User: The target is probable small nuclear ribonucleoprotein G: MTFGKQADPDLTKLLDKKLAIKLNGNRTVHGILRGFDTFMNIALKDTVEVVSPTEKYEIGMVIIRGNSILLMEPLESMAYVPKTE

The starting nanobody, numbered sequentially, is: QVQLVESVGGLVQPGDSLRLSCAASGPIDSLLAVAWFRQVPGKEREFVSHIFSIGVTDYADSVEGRFTISRDSAKRTVYLQMNTLAPEDTAAYYCAAAADGDYFGYFSGNYASWGQGTLVTVSS

Here is the predicted structure of the unmutated complex.
């Protein structure tokens, strides 16, 4: 899923999912999507900034400016289909 | 650039309540985050609470359950209701706002606009 190409993104489908967010300046954060607004700003909980494979910082609850997001991807599998039953 | 003005603090007794307000010069809904920080002289500035533009709030562990952050968009004002105050809450309290930058959370360096600060003293 690519952020920034659509006027109407499917953020509601990503609520409560753990996401990887790539930001300007080659920065990456991981967190659980807790909310968003019409300007594509998003709130994440349990957020970790990934500086390198061995350097990660817990940064808690954050709001991320929508126009700073380069890429947004689900972690752990939109390939898991939990609701077939 | 938004200007922030905190209400007057005060001298109170342990167990008292006090409400601080932070009035903004512009629409508060356009601010991605508004936060309260506090600082004791000689110590680093400490996160107290924030409210995000989307309505999500959070609190430092030391104040959770006693302090409540809220906002009134019509009045362009964010409030910090402080209940069950203790001497450990004595500090200069600062309102801060974040409208620029990539993300905003607990770190004071995330915030670009700051009020002048207001002193709250809880005596024993």
């Amino acid at each position: 899923m690519t952020f920034g190409k659509q006027a109407d993104p499917d953020l509601t489908k990503l609520l409560d999912k753990k996401l990887a967010i790539k930001l300007n300046g080659n920065r990456t954060v991981h967190g659980i999507l807790r909310g968003f607004d019409t300007f594509m700003n998003i709130a994440l909980k349990d957020t970790v900034e990934v500086v390198s494979p061995t350097e990660k910082y817990e940064i808690g609850m954050v709001i991320i400016r929508g126009n700073s997001i380069l890429l947004m991807e689900p972690l752990e599998s939109m390939a898991y289909v939990p609701k077939t039953e | 650039q938004v200007q922030l003005v905190e209400s007057v603090g005060g001298l109170v007794q342990p167990g008292d309540s006090l409400r601080l307000s932070c009035a903004a010069s512009g629409p508060i809904d356009s601010l991605l985050a508004v936060a309260w920080f506090r600082q004791v002289p000689g110590k680093e500035r400490e996160f107290v609470s924030h409210i995000f533009s989307i309505g999500v709030t959070d609190y430092a562990d030391s104040v959770e359950g006693r302090f409540t952050i809220s906002r009134d968009s019509a009045k362009r004002t964010v409030y910090l209701q402080m209940n069950t105050l203790a001497p450990e809450d004595t500090a200069a309290y600062y309102c801060a706002a974040a409208a620029d930058g990539d993300y905003f959370g607990y770190f004071s360096g995330n915030y670009a606009s700051w009020g002048q600060g207001t002193l709250v003293t809880v005596s024993s």

Expert: All structures and binding effects here come from computation rather than measurement.

User: What does G101K+Y103H do to binding?

Expert: It is predicted to impair binding. In the binder's CDR3, Y103 hydrogen-bonds to target E49 and rests against I59, V62 and I64, which the smaller histidine only grazes. K101 loses glycine's backbone hydrogen bond to target R65. Either loss could matter.

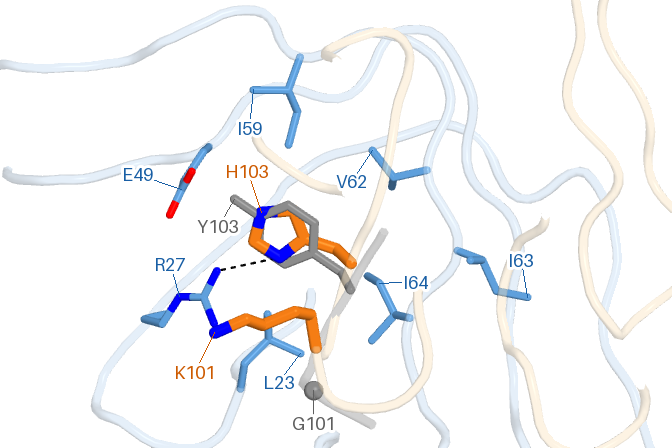
G101K+Y103H near target E49, I59, V62 and I64, with old side chains gray, new ones orange and target residues blue. Each close-up shows one of several predicted models, with close polar atoms joined by dashes; some don't hold up in repeat predictions, and the text doesn't count them.

User: Does S53I hold the target more firmly?

Expert: No, about as firmly in the prediction. Serine and isoleucine at this CDR2 position both just brush target D37 and I63, so the added bulk apparently finds little use. The start remains the working design.

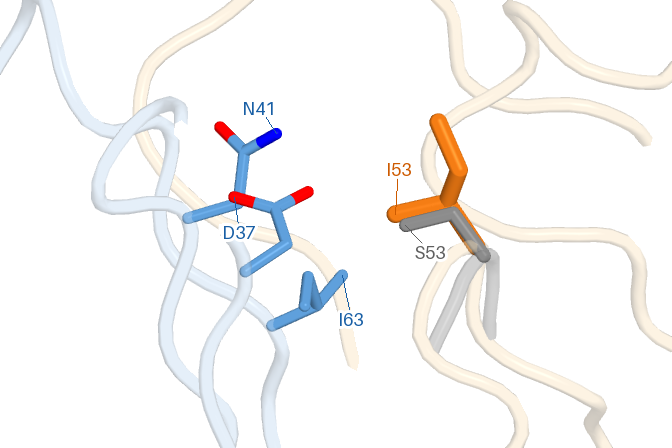
S53I beside target D37, N41 and I63.

User: Should F52L+I54E keep, gain or lose binding?

Expert: It is likely to lose much of it, and its placement is uncertain. In CDR2, F52 covers target A43, M61, V62 and I63, while I54 meets G35, F36, D37, A43 and I63. Leucine may underfill its site, and D37 may repel glutamate.

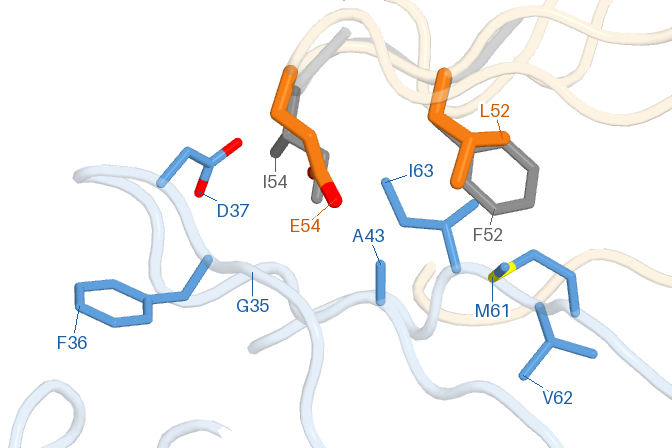
F52L+I54E overlaid on the earlier pose, near target D37, A43 and I63.

User: How does F52I+Y106H affect binding?

Expert: It sharply impairs predicted binding, leaving no reliable arrangement. Besides removing the F52 ring, it replaces CDR3's Y106, which lies against target G60 and M61 and hydrogen-bonds to the M61 backbone. Both smaller residues may leave gaps.

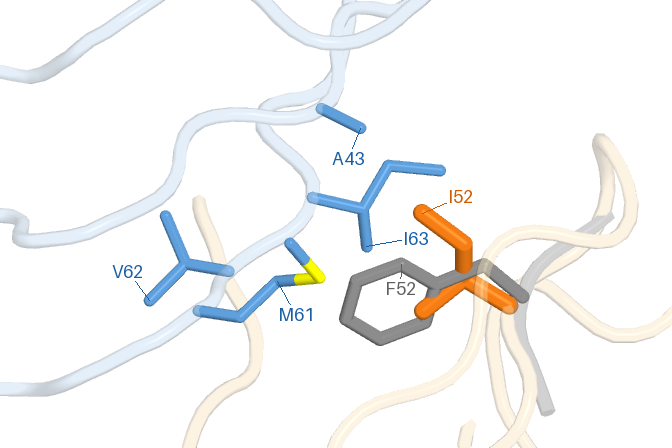
F52I beside target A43, M61, V62 and I63.

User: Is the target held more tightly with F52Q+S53N?

Expert: No, far less tightly in the model, which cannot place the binder confidently. Position 53 is peripheral, so I suspect polar glutamine on the hydrophobic patch that F52 covers.

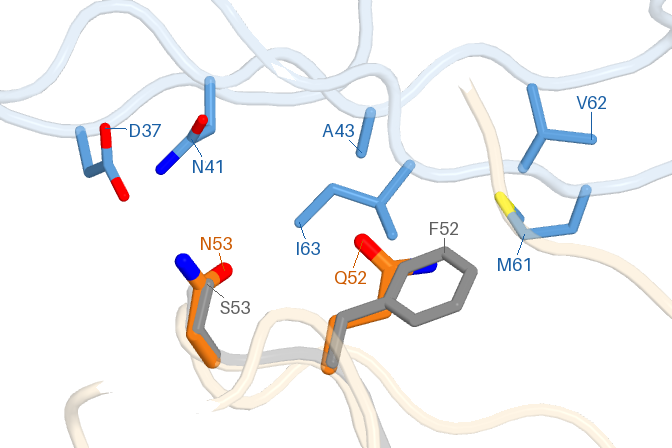
F52Q+S53N overlaid on the earlier pose, near target D37, M61 and I63.

User: What is expected of F52L+D100S?

Expert: A large loss of binding is likely, again with an unresolved pose. CDR3's D100 only skims target R65, making the missing F52 ring the likelier cause.

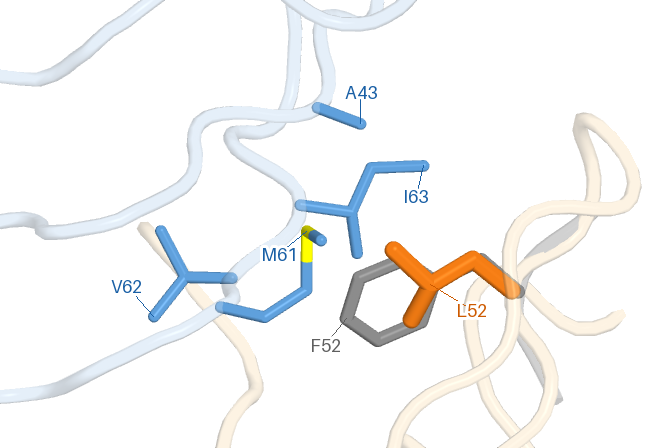
F52L beside target A43, M61, V62 and I63.

User: Explain what S53G+D100Y does.

Expert: It weakens predicted binding. Both positions touch the target only lightly before and after, so contacts explain little. Glycine may loosen CDR2, or the lost negative charge near target R65 may matter.

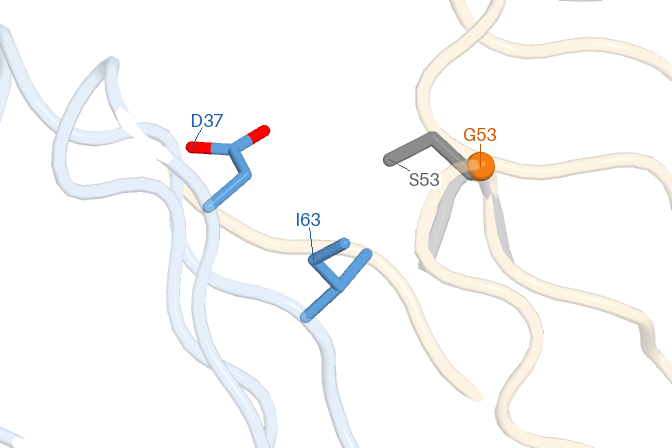
S53G near target D37 and I63.

User: Does H50Y+F52M bind more firmly?

Expert: No, far less firmly by prediction, with no dependable pose. The binder's H50 and F52 both contact target M61. Tyrosine may crowd it, and flexible methionine may be a poor stand-in for a flat ring.

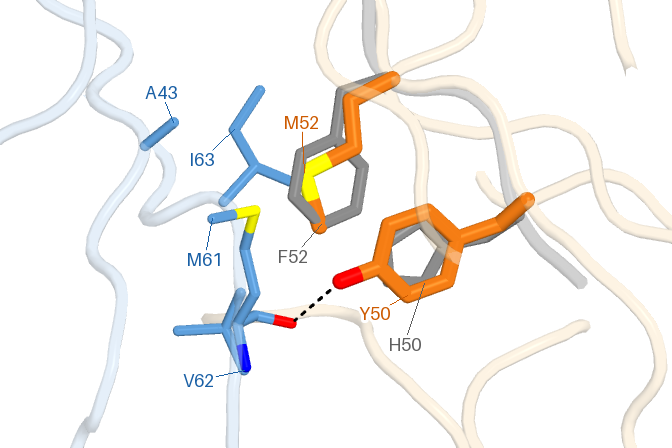
H50Y+F52M near target A43, M61, V62 and I63.

User: Would I54R keep, gain or lose binding?

Expert: It is likely to lose heavily, and no convincing complex emerges. Despite target D37 nearby, long, charged arginine seems ill suited to the spot isoleucine fills beside F36, A43 and I63.

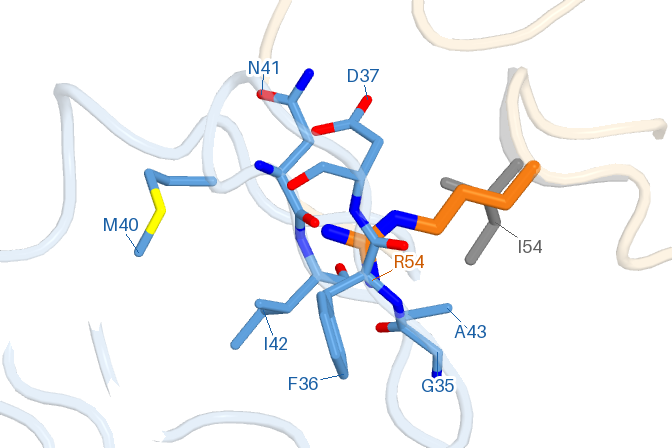
I54R overlaid on the earlier pose, near target F36, D37 and A43.

User: What does F104V do?

Expert: It enhances predicted binding and becomes the working design. Valine keeps CDR3's backbone hydrogen bond with target I63 but gives up the ring's packing there. Binder L32 also loses contact with target N41, and binder A99 its bond to R65. These losses don't explain the gain, though valine's preference for an extended backbone might.

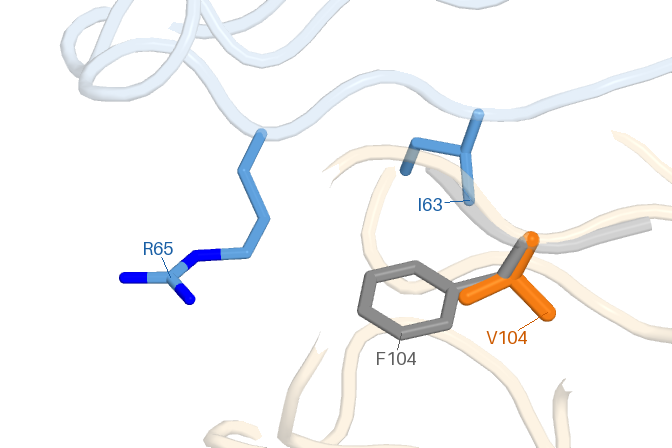
F104V beside target I63 and R65.

User: Does D102E+V104Y tighten the hold?

Expert: No, the modelled hold is weaker. The longer E102 keeps aspartate's salt bridge to target R27 but loses its hydrogen bond to S68. Y104 adds contacts with target I63 and R65, while binder Y106 loses its bond to M61. The losses apparently outweigh the gains.

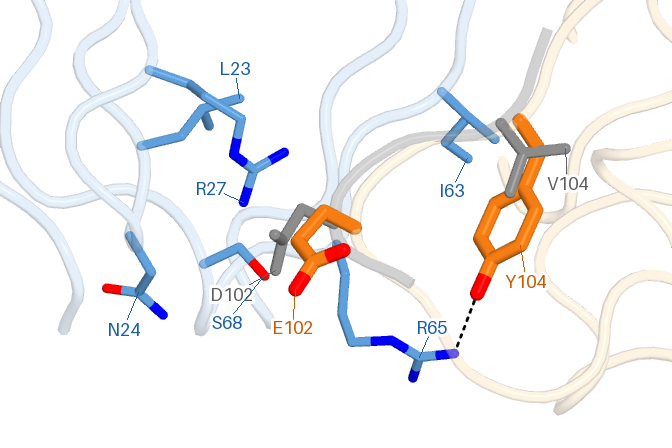
D102E+V104Y near target R27, I63, R65 and S68.

User: What is the outlook for D102Y+Y103G?

Expert: A large loss of binding is likely. Y102 abandons aspartate's bonds to target R27, R65 and S68 for hydrophobic ground around L23, V62 and I64. G103 takes over V104's backbone bond with target I63, suggesting that the loop slips by a residue.

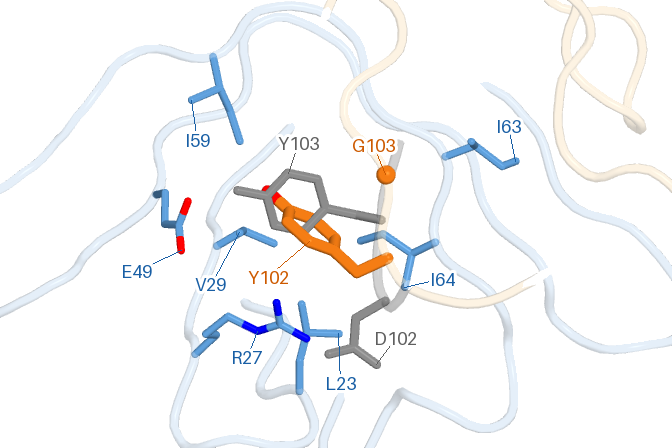
D102Y+Y103G near target L23, R27, I63 and I64.

User: How does I54V+G101I change binding?

Expert: It improves predicted binding, and both substitutions join the working design. The shorter V54 stays against target G35, F36, D37 and I63, trading A43 for N41, while I101 only grazes R65. Binder L32 regains target N41, V56 reaches R34, and D100 forms a salt bridge with R65. The loops may sit better, but neither substitution can be credited alone.

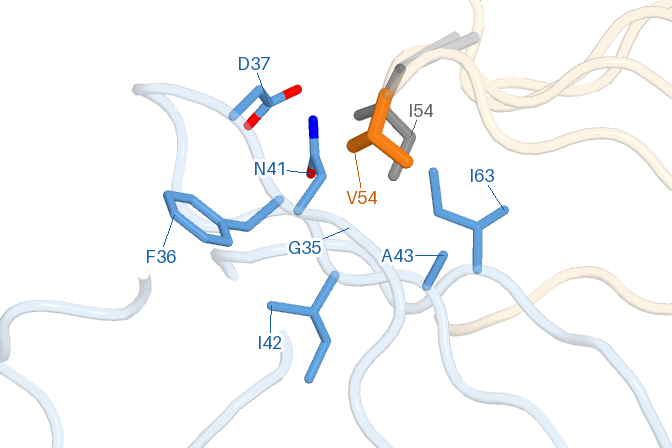
I54V among target G35, F36, D37, N41 and I63.

User: Is the target bound more firmly with V54S+D102N?

Expert: No, far less firmly in the prediction. Of valine's target contacts, serine retains only F36. Neutral N102 preserves the hydrogen bonds to target R65 and S68 but cannot make aspartate's salt bridges with R27 and R65.

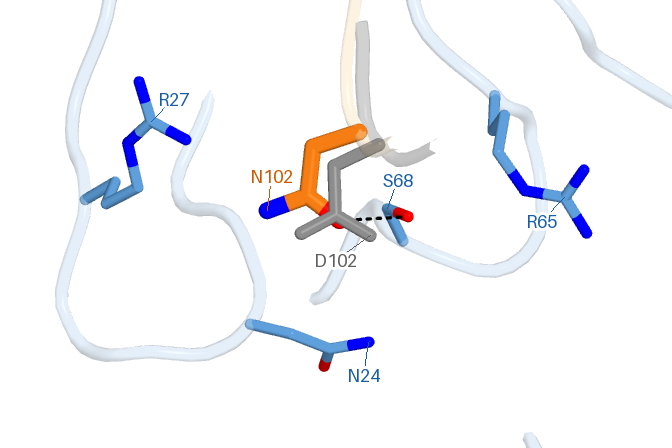
D102N near target R27, R65 and S68.

User: Should Y103I+G105T keep, gain or lose binding?

Expert: It is likely to gain, and becomes the working design. I103 gives up target E49 and I59 but nestles against L23, V62 and I64, and T105 meets V62 where glycine hardly reached. Together, this packing plausibly outweighs the loss of binder D102's salt bridge to target R27.

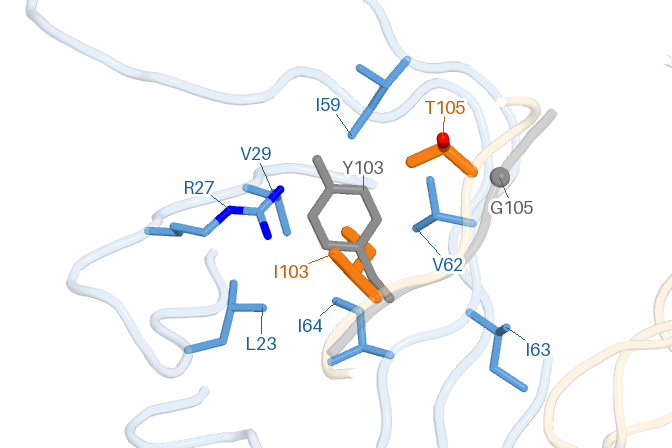
Y103I+G105T near target L23, V62 and I64.

User: What does I101W+D102H do?

Expert: It greatly impairs predicted binding. Tryptophan, like isoleucine, only skims target R65. H102 keeps the hydrogen bonds but loses the R65 salt bridge, and binder Y106 leaves target G60 and M61, suggesting a wider disturbance of CDR3.

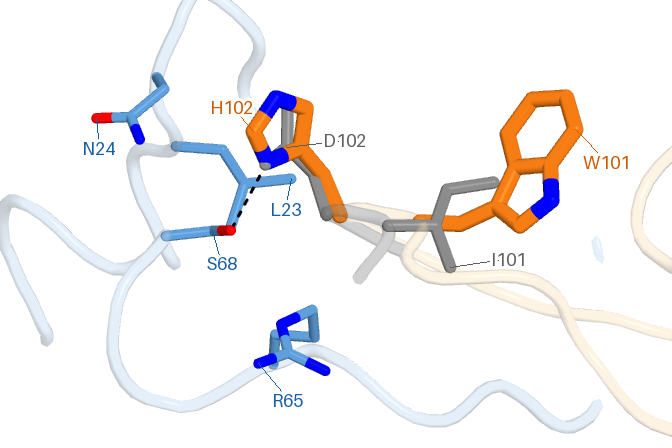
I101W+D102H near target N24, R65 and S68.

User: Does V54I+I101V bind more firmly?

Expert: No, it is predicted to bind far less firmly. I54 returns from target N41 to A43, and V101 gains a backbone bond to R65. Binder V56 loses target R34, and Y106 loses G60 and its M61 hydrogen bond. These shifts may contribute, but hardly explain so large a drop.

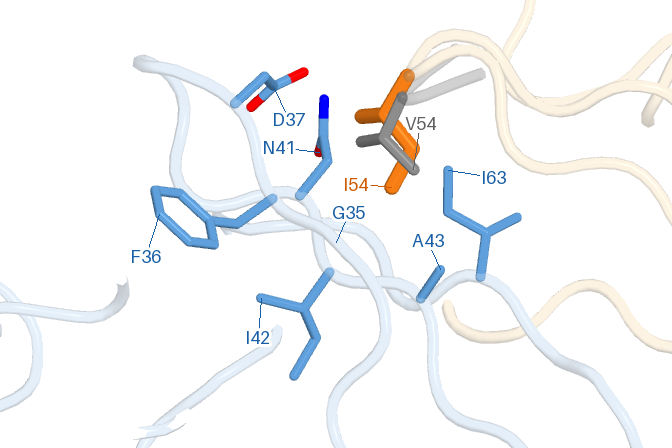
V54I among target F36, D37, N41, A43 and I63.

User: What is expected of D100F+I103Y?

Expert: It is likely to lose much of its binding, with no trustworthy pose. Phenylalanine cannot make D100's salt bridge to target R65. Tyrosine serves at 103 in earlier designs, but may fit this altered loop less well.

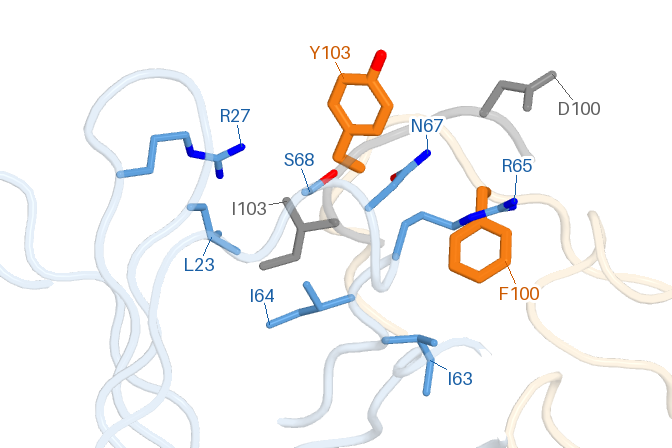
D100F+I103Y near target L23, I64 and R65.

User: How does L32M affect binding?

Expert: It impairs predicted binding. In CDR1, methionine meets the same target residues as leucine: N41, I63 and R65. Binder D102 regains target R27 and T105 bonds to the I59 and M61 backbones, but Y106 loses G60 and M61, so the effect may be indirect.

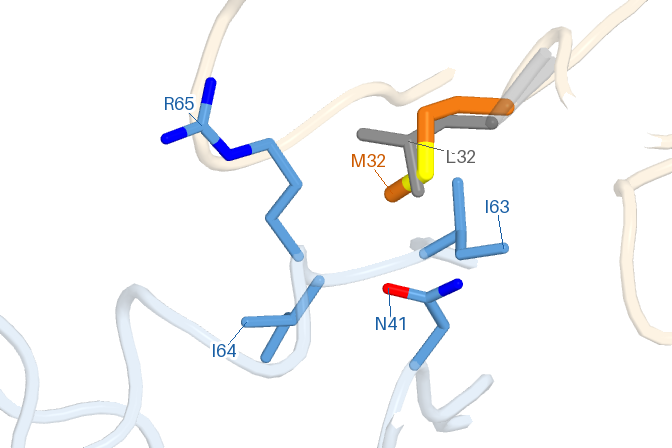
L32M beside target N41, I63 and R65.

User: Which design is best overall, and what does this target want?

Expert: The best carries I54V+G101I+Y103I+F104V+G105T, and is predicted to bind far better than the start, with a confidently modelled interface: QVQLVESVGGLVQPGDSLRLSCAASGPIDSLLAVAWFRQVPGKEREFVSHIFSVGVTDYADSVEGRFTISRDSAKRTVYLQMNTLAPEDTAAYYCAAAADIDIVTYFSGNYASWGQGTLVTVSS

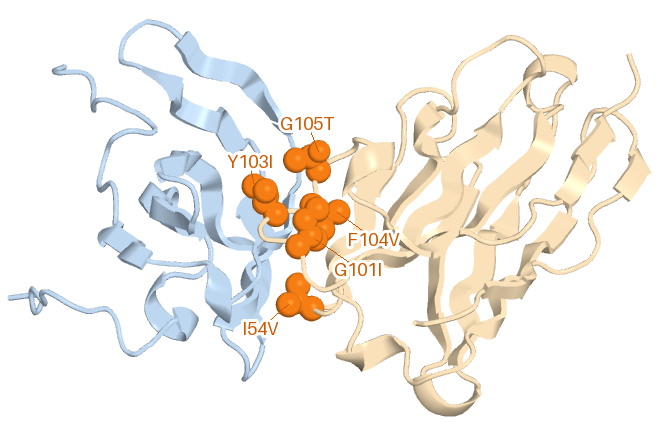
The final complex, with the target pale blue, the binder pale orange and side chains that differ from the start as orange spheres.

The predictions favor hydrophobic cover over the target's M61–I64 stretch, with acidic residues beside R65. In the binder's CDR1 and CDR2, they favor leucine at 32, a compact hydrophobic residue at 54, and phenylalanine at 52, flanked at target M61 by H50, V56 and D58. Every design replacing F52 fares far worse, though each carries another substitution too.

In CDR3, they favor aspartates at 100 and 102 for target R65, with D102 also bonding to S68. Branched I103, V104 and T105 suit the L23 and V62–I64 surface, with V104's backbone paired to I63, and Y106 holds G60 and M61. Positions 53 and 101 make little direct contact.

The predictions argue against charged or polar residues at 54, replacing either aspartate, and changes that cost Y106 its hydrogen bond to target M61, even when new contacts appear elsewhere.